The target is a SWIM zinc finger family protein from Megasphaera: MDLGNWRDFFSSKIYKRGERYYEEGDVSDLKCTEKQITADVYGSDIYEVTIDLDDGQVEGMDCTCPYAEQGEYCKHMVAVLLAAEDEELDEAADAGQKKASWQDILQRLSGKRKINRWI

The starting binder is an antibody Fv, with heavy and light chains each numbered sequentially: VH: QVQLVQSGAEVKKPGASVKVSCKAFGYTFTEYLIHWVRQAPGQGLEWVGWINPENGDTNYAQKFQGRVTMTRDTSISTAYMELSRLRSDDTAVYYCARSPINVNLLIIWGQGTMVTVSS VL: DIQMTQSPSSVSASVGDRVTIACRASESINNYLNWYQQRPGKAPQLLIYAASKLQSGVPSRFSGSGSGTDFTLTINSLQPEDFATYYCQQGRSEPVTFGGGTKLEIK

A model of the two together, with the target as the first chain:
């Protein structure tokens, strides 16, 4: 899995559920560095999502929800990936650019500066 | 757009009852608790209780036990709070708020419903 | 029931100031402490959850700290929109309880 193809790793059902969480504003405390994306997702509990990165590759994804603890890719991971992409698109909106690729996001994060906090 | 929309202001006499509604938009109504919180004019926030819309379970603050009834209609995504045997010190703004099931965290609030109890 | 004591009850400050608001629980609530902002005539809005985590869209000038019984909300470099009333709330156990509020007024 890499940041260019992560959608292929989720079923359409899981993707739609995760998209709902993102659109409902249920992703919070989003933090992104060159090595990691972390956030909370408001579900039946507060679930913590961690996405480990290495050179544009997803080294691993974890969530504290019961489904992910069984080794599955969960809807909360989808919500966090969408939130990270949308934050990058908003930063690019002054240029009139289409949705930024994950490659663009990684270039902005890797080695030059960290995003300290998203909104 | 995720929001909670409450019914309009009410004026009641002592001894009457009031029923306030809270309609949910933009999310799955049965996945979260609805809490009720009131605020007397110029005063702080006071928890009334919650309802679980999935199963109808409730929990009421002891102060309101025996006078409050919380219900819901899942077909119209609406929660209700009924307060009986009204007295002048029940004059307050009544808020509904959405919370995860397993944590007491009031993420989204309705606009409030003013209930005035006067002779 | 867990009692929440909030201080001060009011504070007068200027734009650009740093303000600190304290909240104490009558028994340990671990990190189950939330902060809300209420502007005049509006519903409360979630500001901070789990003692120190910012809700989406909350500016970084807000921060929360503490665990157990003693908690602090800090606002760095006050802005005009920050003049409001702030409430702490414990979520550890029911009944849910709030602090008495802190009104932040422009000097």
């Amino acid at each position: 899995m890499d940041l260019g193809n992560w959608r292929d790793f989720f079923s359409s059902k899981i993707y739609k559920r995760g998209e709902r969480y993102y659109e409902e504003g249920d992703v919070s405390d989003l933090k992104c560095t060159e090595k990691q994306i972390t956030a909370d997702v408001y579900g039946s509990d507060i679930y913590e999502v961690t996405i480990d990165l290495d050179d544009g590759q997803v080294e691993g994804m974890d969530c504290t929800c019961p489904y992910a603890e069984q080794g599955e890719y969960c809807k909360h991971m989808v919500a966090v990936l969408l939130a990270a992409e949308d934050e990058e698109l908003d930063e690019a909106a002054d240029a009139g650019q289409k949705k930024a690729s994950w490659q663009d996001i990684l270039q902005r994060l890797s080695g030059k500066r960290k995003i300290n906090r998203w909104i | 757009q995720v929001q909670l929309v409450q019914s309009g202001a009410e004026v009641k006499k002592p001894g009457a009852s009031v029923k306030v509604s809270c309609k949910a938009f933009g999310y799955t109504f049965t996945e979260y608790l609805i809490h009720w919180v009131r605020q007397a004019p110029g005063q702080g926030l006071e928890w009334v209780g919650w309802i679980n819309p999935e199963n109808g379970d409730t929990n009421y603050a002891q102060k309101f036990q025996g006078r409050v009834t919380m219900t819901r209609d899942t077909s119209i995504s609406t929660a209700y709070m009924e307060l009986s045997r009204l007295r002048s010190d029940d004059t307050a703004v009544y808020y509904c708020a959405r919370s995860p099931i397993n944590v007491n965290l009031l993420i989204i609030w309705g606009q409030g419903t003013m209930v005035t109890v006067s002779s | 029931d867990i009692q929440m004591t909030q201080s001060p009850s009011s504070v007068s400050a200027s734009v650009g100031d740093r303000v600190t608001i304290a909240c104490r629980a009558s028994e340990s609530i671990n990190n189950y402490l939330n902060w809300y902002q209420q502007r005049p005539g509006k519903a409360p809005q979630l500001l901070i959850y789990a003692a120190s985590k910012l809700q989406s869209g909350v500016p970084s000038r807000f921060s929360g700290s503490g665990s157990g019984t003693d908690f602090t909300l800090t606002i760095n470099s006050l802005q005009p929109e920050d003049f409001a009333t702030y409430y702490c709330q414990q979520g550890r156990s029911e009944p849910v309880t709030f602090g008495g509020g802190t009104k932040l007024e422009i000097k």

The target site is largely acidic. It spans helix residues Arg20, Tyr21 and Glu24, a loop from Asp26 to Asp29, and strand residues Asp40, Tyr42, Ile46 and Glu48, flanking a loop from Gly43 to Asp45. All structures and outcomes here are model predictions, untested by experiment. Each mutant is compared with its parent, the best design so far.

## Heavy G26Y, light Y49N

Heavy Gly26 grazes target Glu24, while light Tyr49 lies against target Ser28, Asp40, Tyr42 and Ile46 and hydrogen-bonds to Asp40. What do heavy G26Y and light Y49N do?

They are predicted to impair binding greatly, and the parent stays. The mutant cannot be placed reliably on the target, but asparagine is probably too small to replace the tyrosine's broad packing.

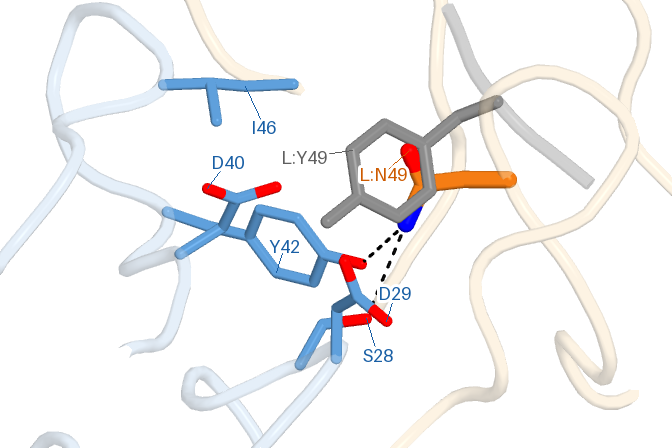
Light Y49N near target Asp40, Tyr42 and Ile46, with the old side chain gray, the new orange and the target blue. In every panel, a dashed line is a polar contact in that particular model; the text counts only contacts that most of the models share.

## Heavy Y32L and I101T

Heavy Tyr32 hydrogen-bonds to target Asp26 and the Tyr42 backbone, and heavy Ile101 pairs backbones with target Ser44. How does a mutant with Y32L and I101T fare?

Predicted binding is essentially unchanged, so neither is kept. Heavy Leu32 only brushes target Gly43, while heavy Thr101 adds a bond to the Ser44 backbone. Loss and gain may cancel, or neither may matter much.

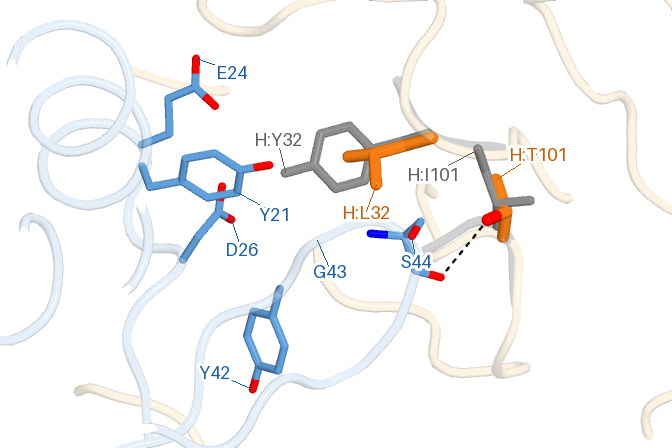
Heavy Y32L and I101T near target Asp26, Tyr42, Gly43 and Ser44.

## Heavy E31I, N102H and L105I

Heavy Glu31 has no lasting contact, heavy Asn102 pairs backbones with target Ser44, and heavy Leu105 rests on target Tyr42 and Ile46. What follows from E31I, N102H and L105I?

The trio is predicted to impair binding and is dropped. Its modelled position is too uncertain for contacts to explain why.

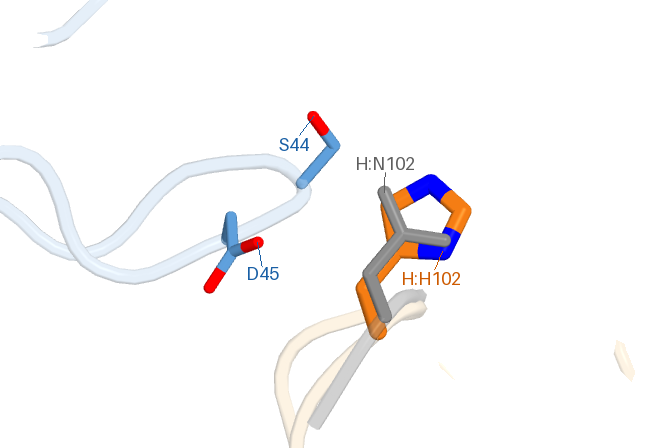
Heavy N102H beside target Ser44 and Asp45.

## Heavy Y27Q, T28S and Y32F

Heavy Tyr27 leans on target Glu24, which heavy Thr28 hardly reaches, and heavy Tyr32 bonds to target Asp26 and Tyr42. What happens with Y27Q, T28S and Y32F?

Binding is predicted to improve greatly, making this the parent. Heavy Gln27 lies against target Arg20, its backbone and heavy Ser28 hydrogen-bond to target Glu24, and heavy Phe32 covers target Tyr42 and Gly43. Heavy Glu31 gains a bond to target Tyr21, and heavy Arg98 a salt bridge to Glu24. Fuller engagement of the helix probably helps, though no mutation can be credited alone.

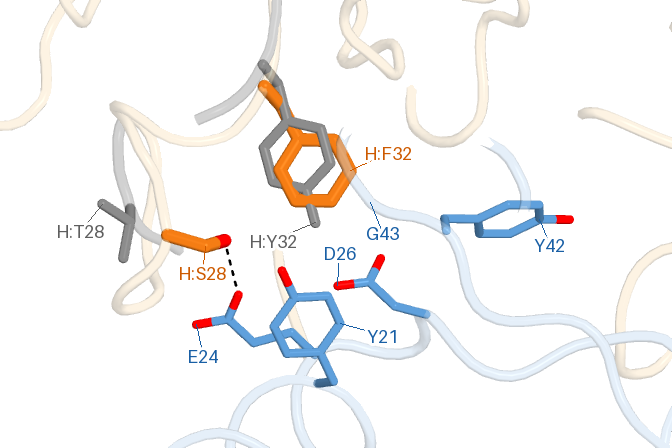
Heavy Y32F and T28S near target Glu24, Tyr42 and Gly43.

## Heavy G26Y, light K53H

Heavy Gly26 skims target Glu24. Light Lys53 touches target Asp29 and forms salt bridges with Asp40 and Glu48. Where do heavy G26Y and light K53H lead?

The pair is predicted to improve binding and is carried forward. Heavy Tyr26 packs against Glu24, while light His53 still touches Asp29 and hydrogen-bonds to Asp40. The added packing may help, and salt bridges may be worth little after the cost of shedding water.

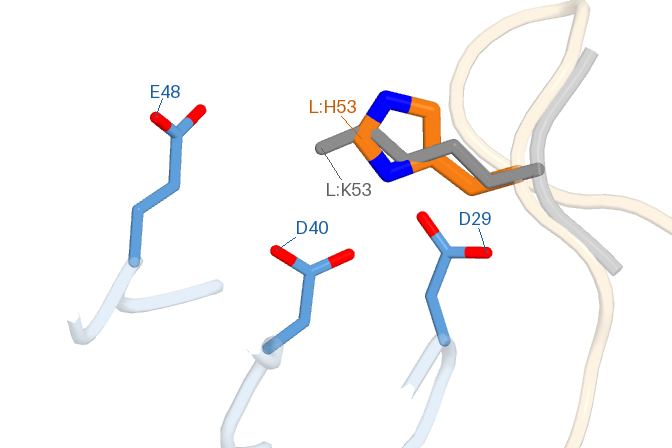
Light K53H among target Asp29, Asp40 and Glu48.

## Heavy P100N, light L54V

Heavy Pro100 lightly touches target Gly43 and Ser44, and the light Leu54 backbone bonds to target Ser28 and Asp29. Do heavy P100N and light L54V change binding?

They are predicted to impair it, so the parent stands. Heavy Asn100 bonds to the target backbone at Gly43 and Asp45, but heavy Arg98 loses its bridge to target Glu24. Losing proline's rigidity may outweigh the new bonds.

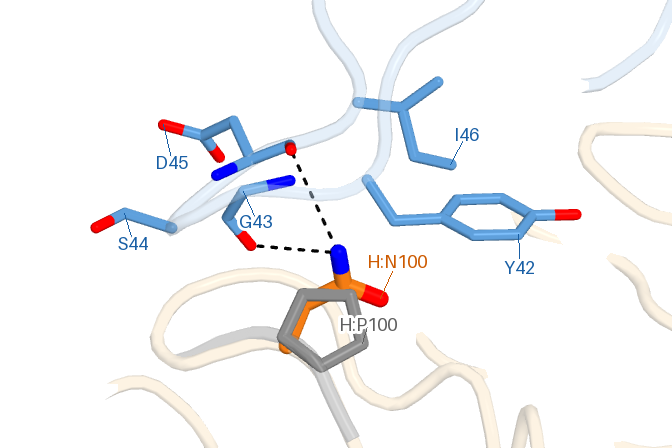
Heavy P100N beside target Gly43, Ser44 and Asp45.

## Heavy F32L, light Q55Y

Heavy Phe32 covers target Tyr42 and Gly43. Light Gln55 presses on Tyr42 and hydrogen-bonds to it and to target Ser28. What comes of heavy F32L with light Q55Y?

This mutant is predicted to impair binding severely and is discarded. Heavy Leu32 merely grazes Gly43, and light Tyr55 keeps the packing without the bonds. Both changes plausibly loosen the hold around target Tyr42.

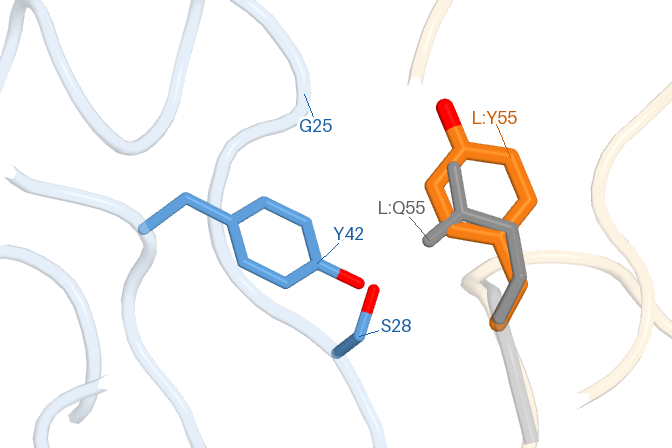
Light Q55Y near target Ser28 and Tyr42.

## Heavy Q27Y, light H53K

Heavy Gln27 contacts target Arg20 and Glu24, and light His53 contacts target Asp29 and Asp40. What if heavy Q27Y and light H53K restore the starting residues?

Reverting is predicted to impair binding greatly, and the parent remains. Light Lys53 forms a salt bridge with Asp40. Heavy Tyr27 leaves Arg20 and rests on Glu24, where heavy Tyr26 loses its packing, suggesting that the neighbouring rings compete.

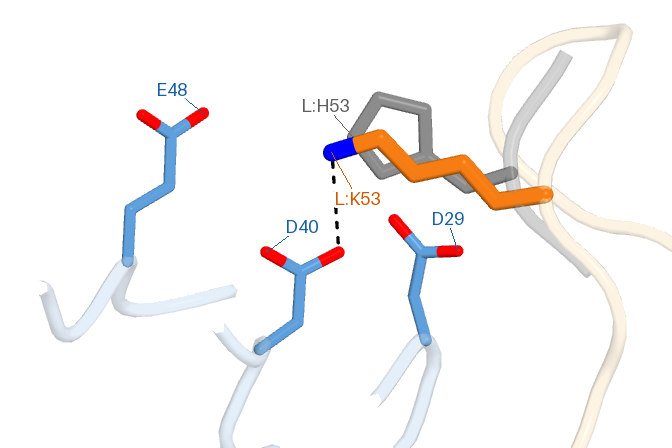
Light H53K among target Asp29, Asp40 and Glu48.

## Heavy I101Q, light Y49F

Heavy Ile101 pairs backbones with target Ser44, while light Tyr49 hydrogen-bonds to target Ser28 and Asp40. How do heavy I101Q and light Y49F affect binding?

Together they are predicted to impair it and are set aside. Heavy Gln101 keeps the pairing, and light Phe49 keeps the ring's packing but loses its bonds. The missing hydroxyl is the likelier cause.

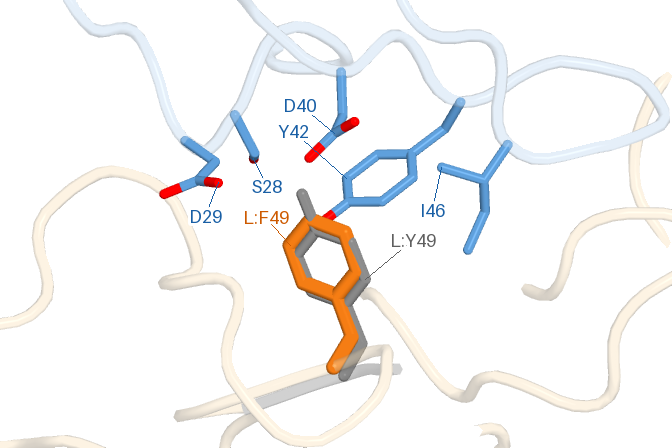
Light Y49F near target Ser28, Asp40, Tyr42 and Ile46.

## Heavy Y26L, light L54Y

Heavy Tyr26 rests on target Glu24, and the light Leu54 backbone bonds to target Ser28 and Asp29. What do heavy Y26L and light L54Y bring?

Binding is predicted to improve, and this mutant becomes the parent. Heavy Leu26 still packs against Glu24, so that contact needs no ring. The light Tyr54 backbone bonds to Asp29, while several light-chain bonds to target Ser28 disappear. These contacts do not readily explain the gain.

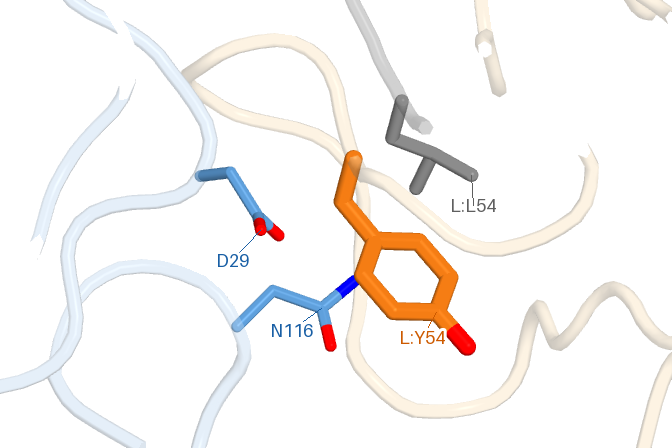
Light L54Y with target Asp29 and Asn116.

## Heavy I107M, light Y54R

Heavy Ile107 sits against target Tyr42, and the light Tyr54 backbone holds target Asp29. What results from heavy I107M and light Y54R?

The combination is predicted to impair binding sharply and is not kept. Both new residues retain those contacts, though heavy Val103 comes away from target Ile46. Longer, more flexible side chains may fit less well.

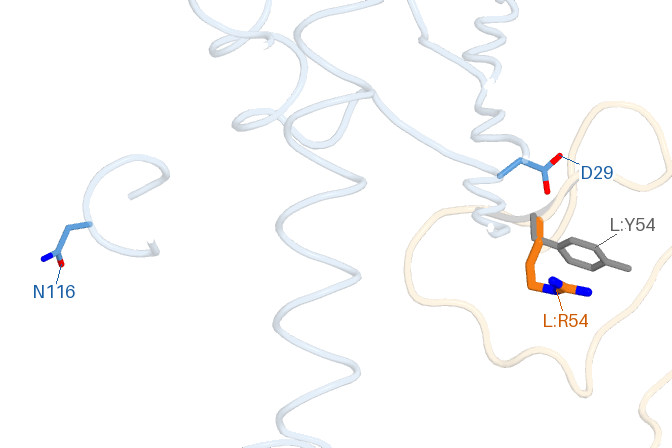
Light Y54R with target Asp29 and Asn116.

## Heavy S28T and F32Y

Heavy Ser28 bonds to target Glu24, and heavy Phe32 covers target Tyr42 and Gly43. What happens when S28T adds a methyl and F32Y a hydroxyl?

These additions are predicted to impair binding greatly, leaving the parent in place. Yet heavy Thr28 keeps its bond, and heavy Tyr32 adds bonds to target Asp26 and the Tyr42 backbone. Burying the hydroxyl may cost more than it returns, or the methyl may crowd the loop.

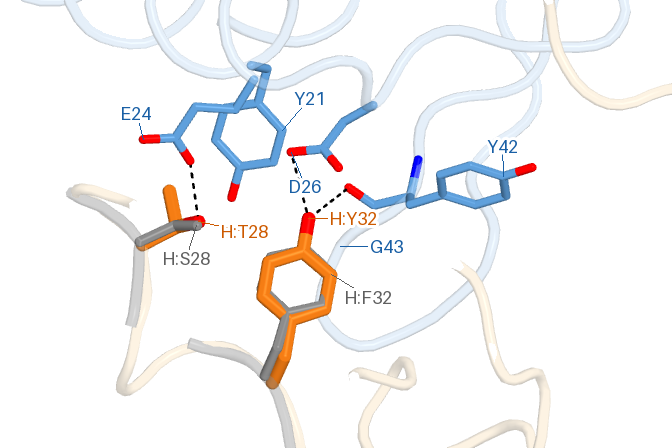
Heavy F32Y and S28T near target Glu24, Asp26 and Tyr42.

## Heavy L26R, light Y54N

Heavy Leu26 leans on target Glu24, and the light Tyr54 backbone bonds to target Asp29. How do heavy L26R and light Y54N fare?

They are predicted to impair binding severely, and neither is retained. Heavy Arg26 touches Glu24 without forming a salt bridge, and the light Asn54 backbone trades Asp29 for target Ser28. An unpaired charge or the lost ring could be responsible.

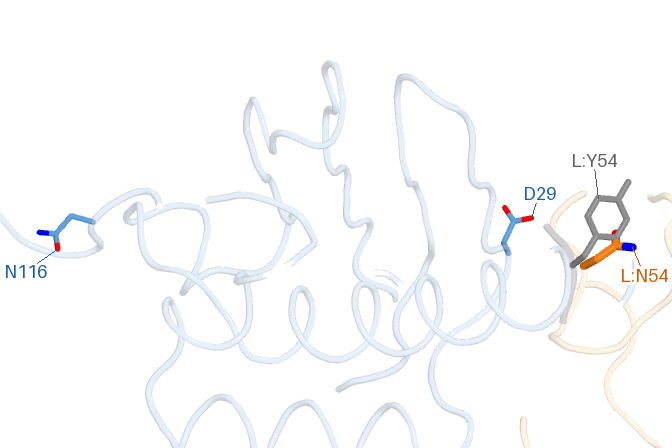
Light Y54N with target Asp29 and Asn116.

## Heavy Q27Y and S28T

Heavy Gln27 lies against target Arg20, and its backbone and heavy Ser28 bond to target Glu24. What do Q27Y and S28T do together?

The pair is predicted to impair binding, so the parent stays. Heavy Tyr27 rests on Glu24, heavy Thr28 scarcely reaches it, and heavy Leu26 and Arg98 lose their hold on it. Again the ring seems to displace Glu24's other partners.

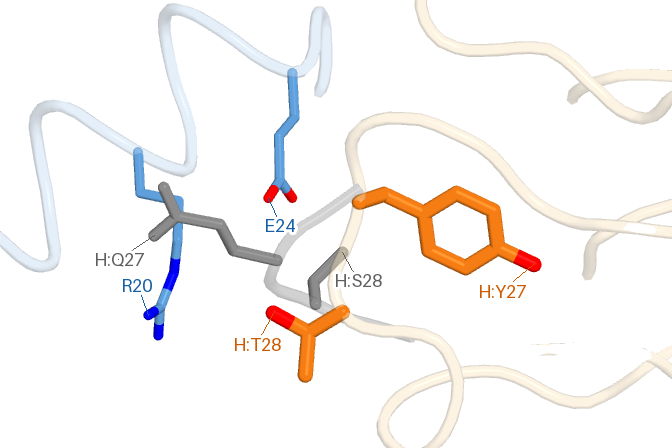
Heavy Q27Y and S28T beside target Arg20 and Glu24.

## What this target wants

The best design carries heavy G26L, Y27Q, T28S and Y32F with light K53H and L54Y, together predicted to improve binding greatly over the start: VH: QVQLVQSGAEVKKPGASVKVSCKAFLQSFTEFLIHWVRQAPGQGLEWVGWINPENGDTNYAQKFQGRVTMTRDTSISTAYMELSRLRSDDTAVYYCARSPINVNLLIIWGQGTMVTVSS VL: DIQMTQSPSSVSASVGDRVTIACRASESINNYLNWYQQRPGKAPQLLIYAASHYQSGVPSRFSGSGSGTDFTLTINSLQPEDFATYYCQQGRSEPVTFGGGTKLEIK

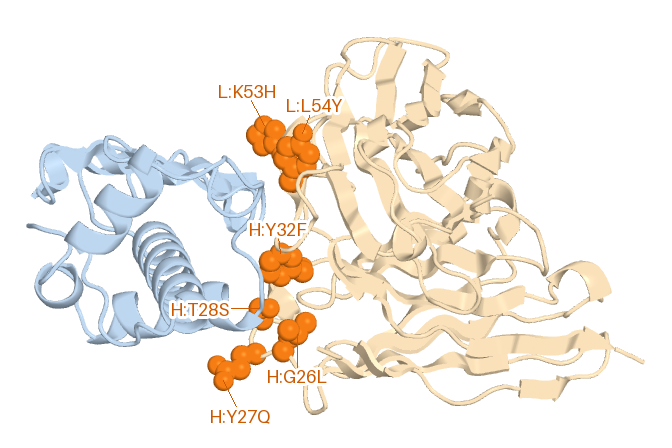
The final complex, with the target pale blue, the binder pale orange and the changed side chains as orange spheres.

At the target helix, the predictions favor a nonpolar side chain at heavy 26 and polar heavy Gln27, Ser28 and Glu31, with heavy Arg98 bridging target Glu24 and Asp26. Around target Tyr42 and Ile46, they favor hydrophobic heavy Phe32, Val103, Leu105 and Ile107, plus light Tyr49 and Gln55, which both pack and hydrogen-bond. Light His53 and Tyr54 suit target Asp29, while heavy 101 and 102 pair backbones with target Ser44, perhaps steadied by heavy Pro100.

Although the mutations come only in combinations, the predictions argue against tyrosine at heavy 27 or 32, threonine at heavy 28, arginine at heavy 26 or light 54, and stripping light Tyr49 of its ring or hydroxyl. Even at this acidic site, extra positive charge or additional hydrogen bonds need not improve predicted binding.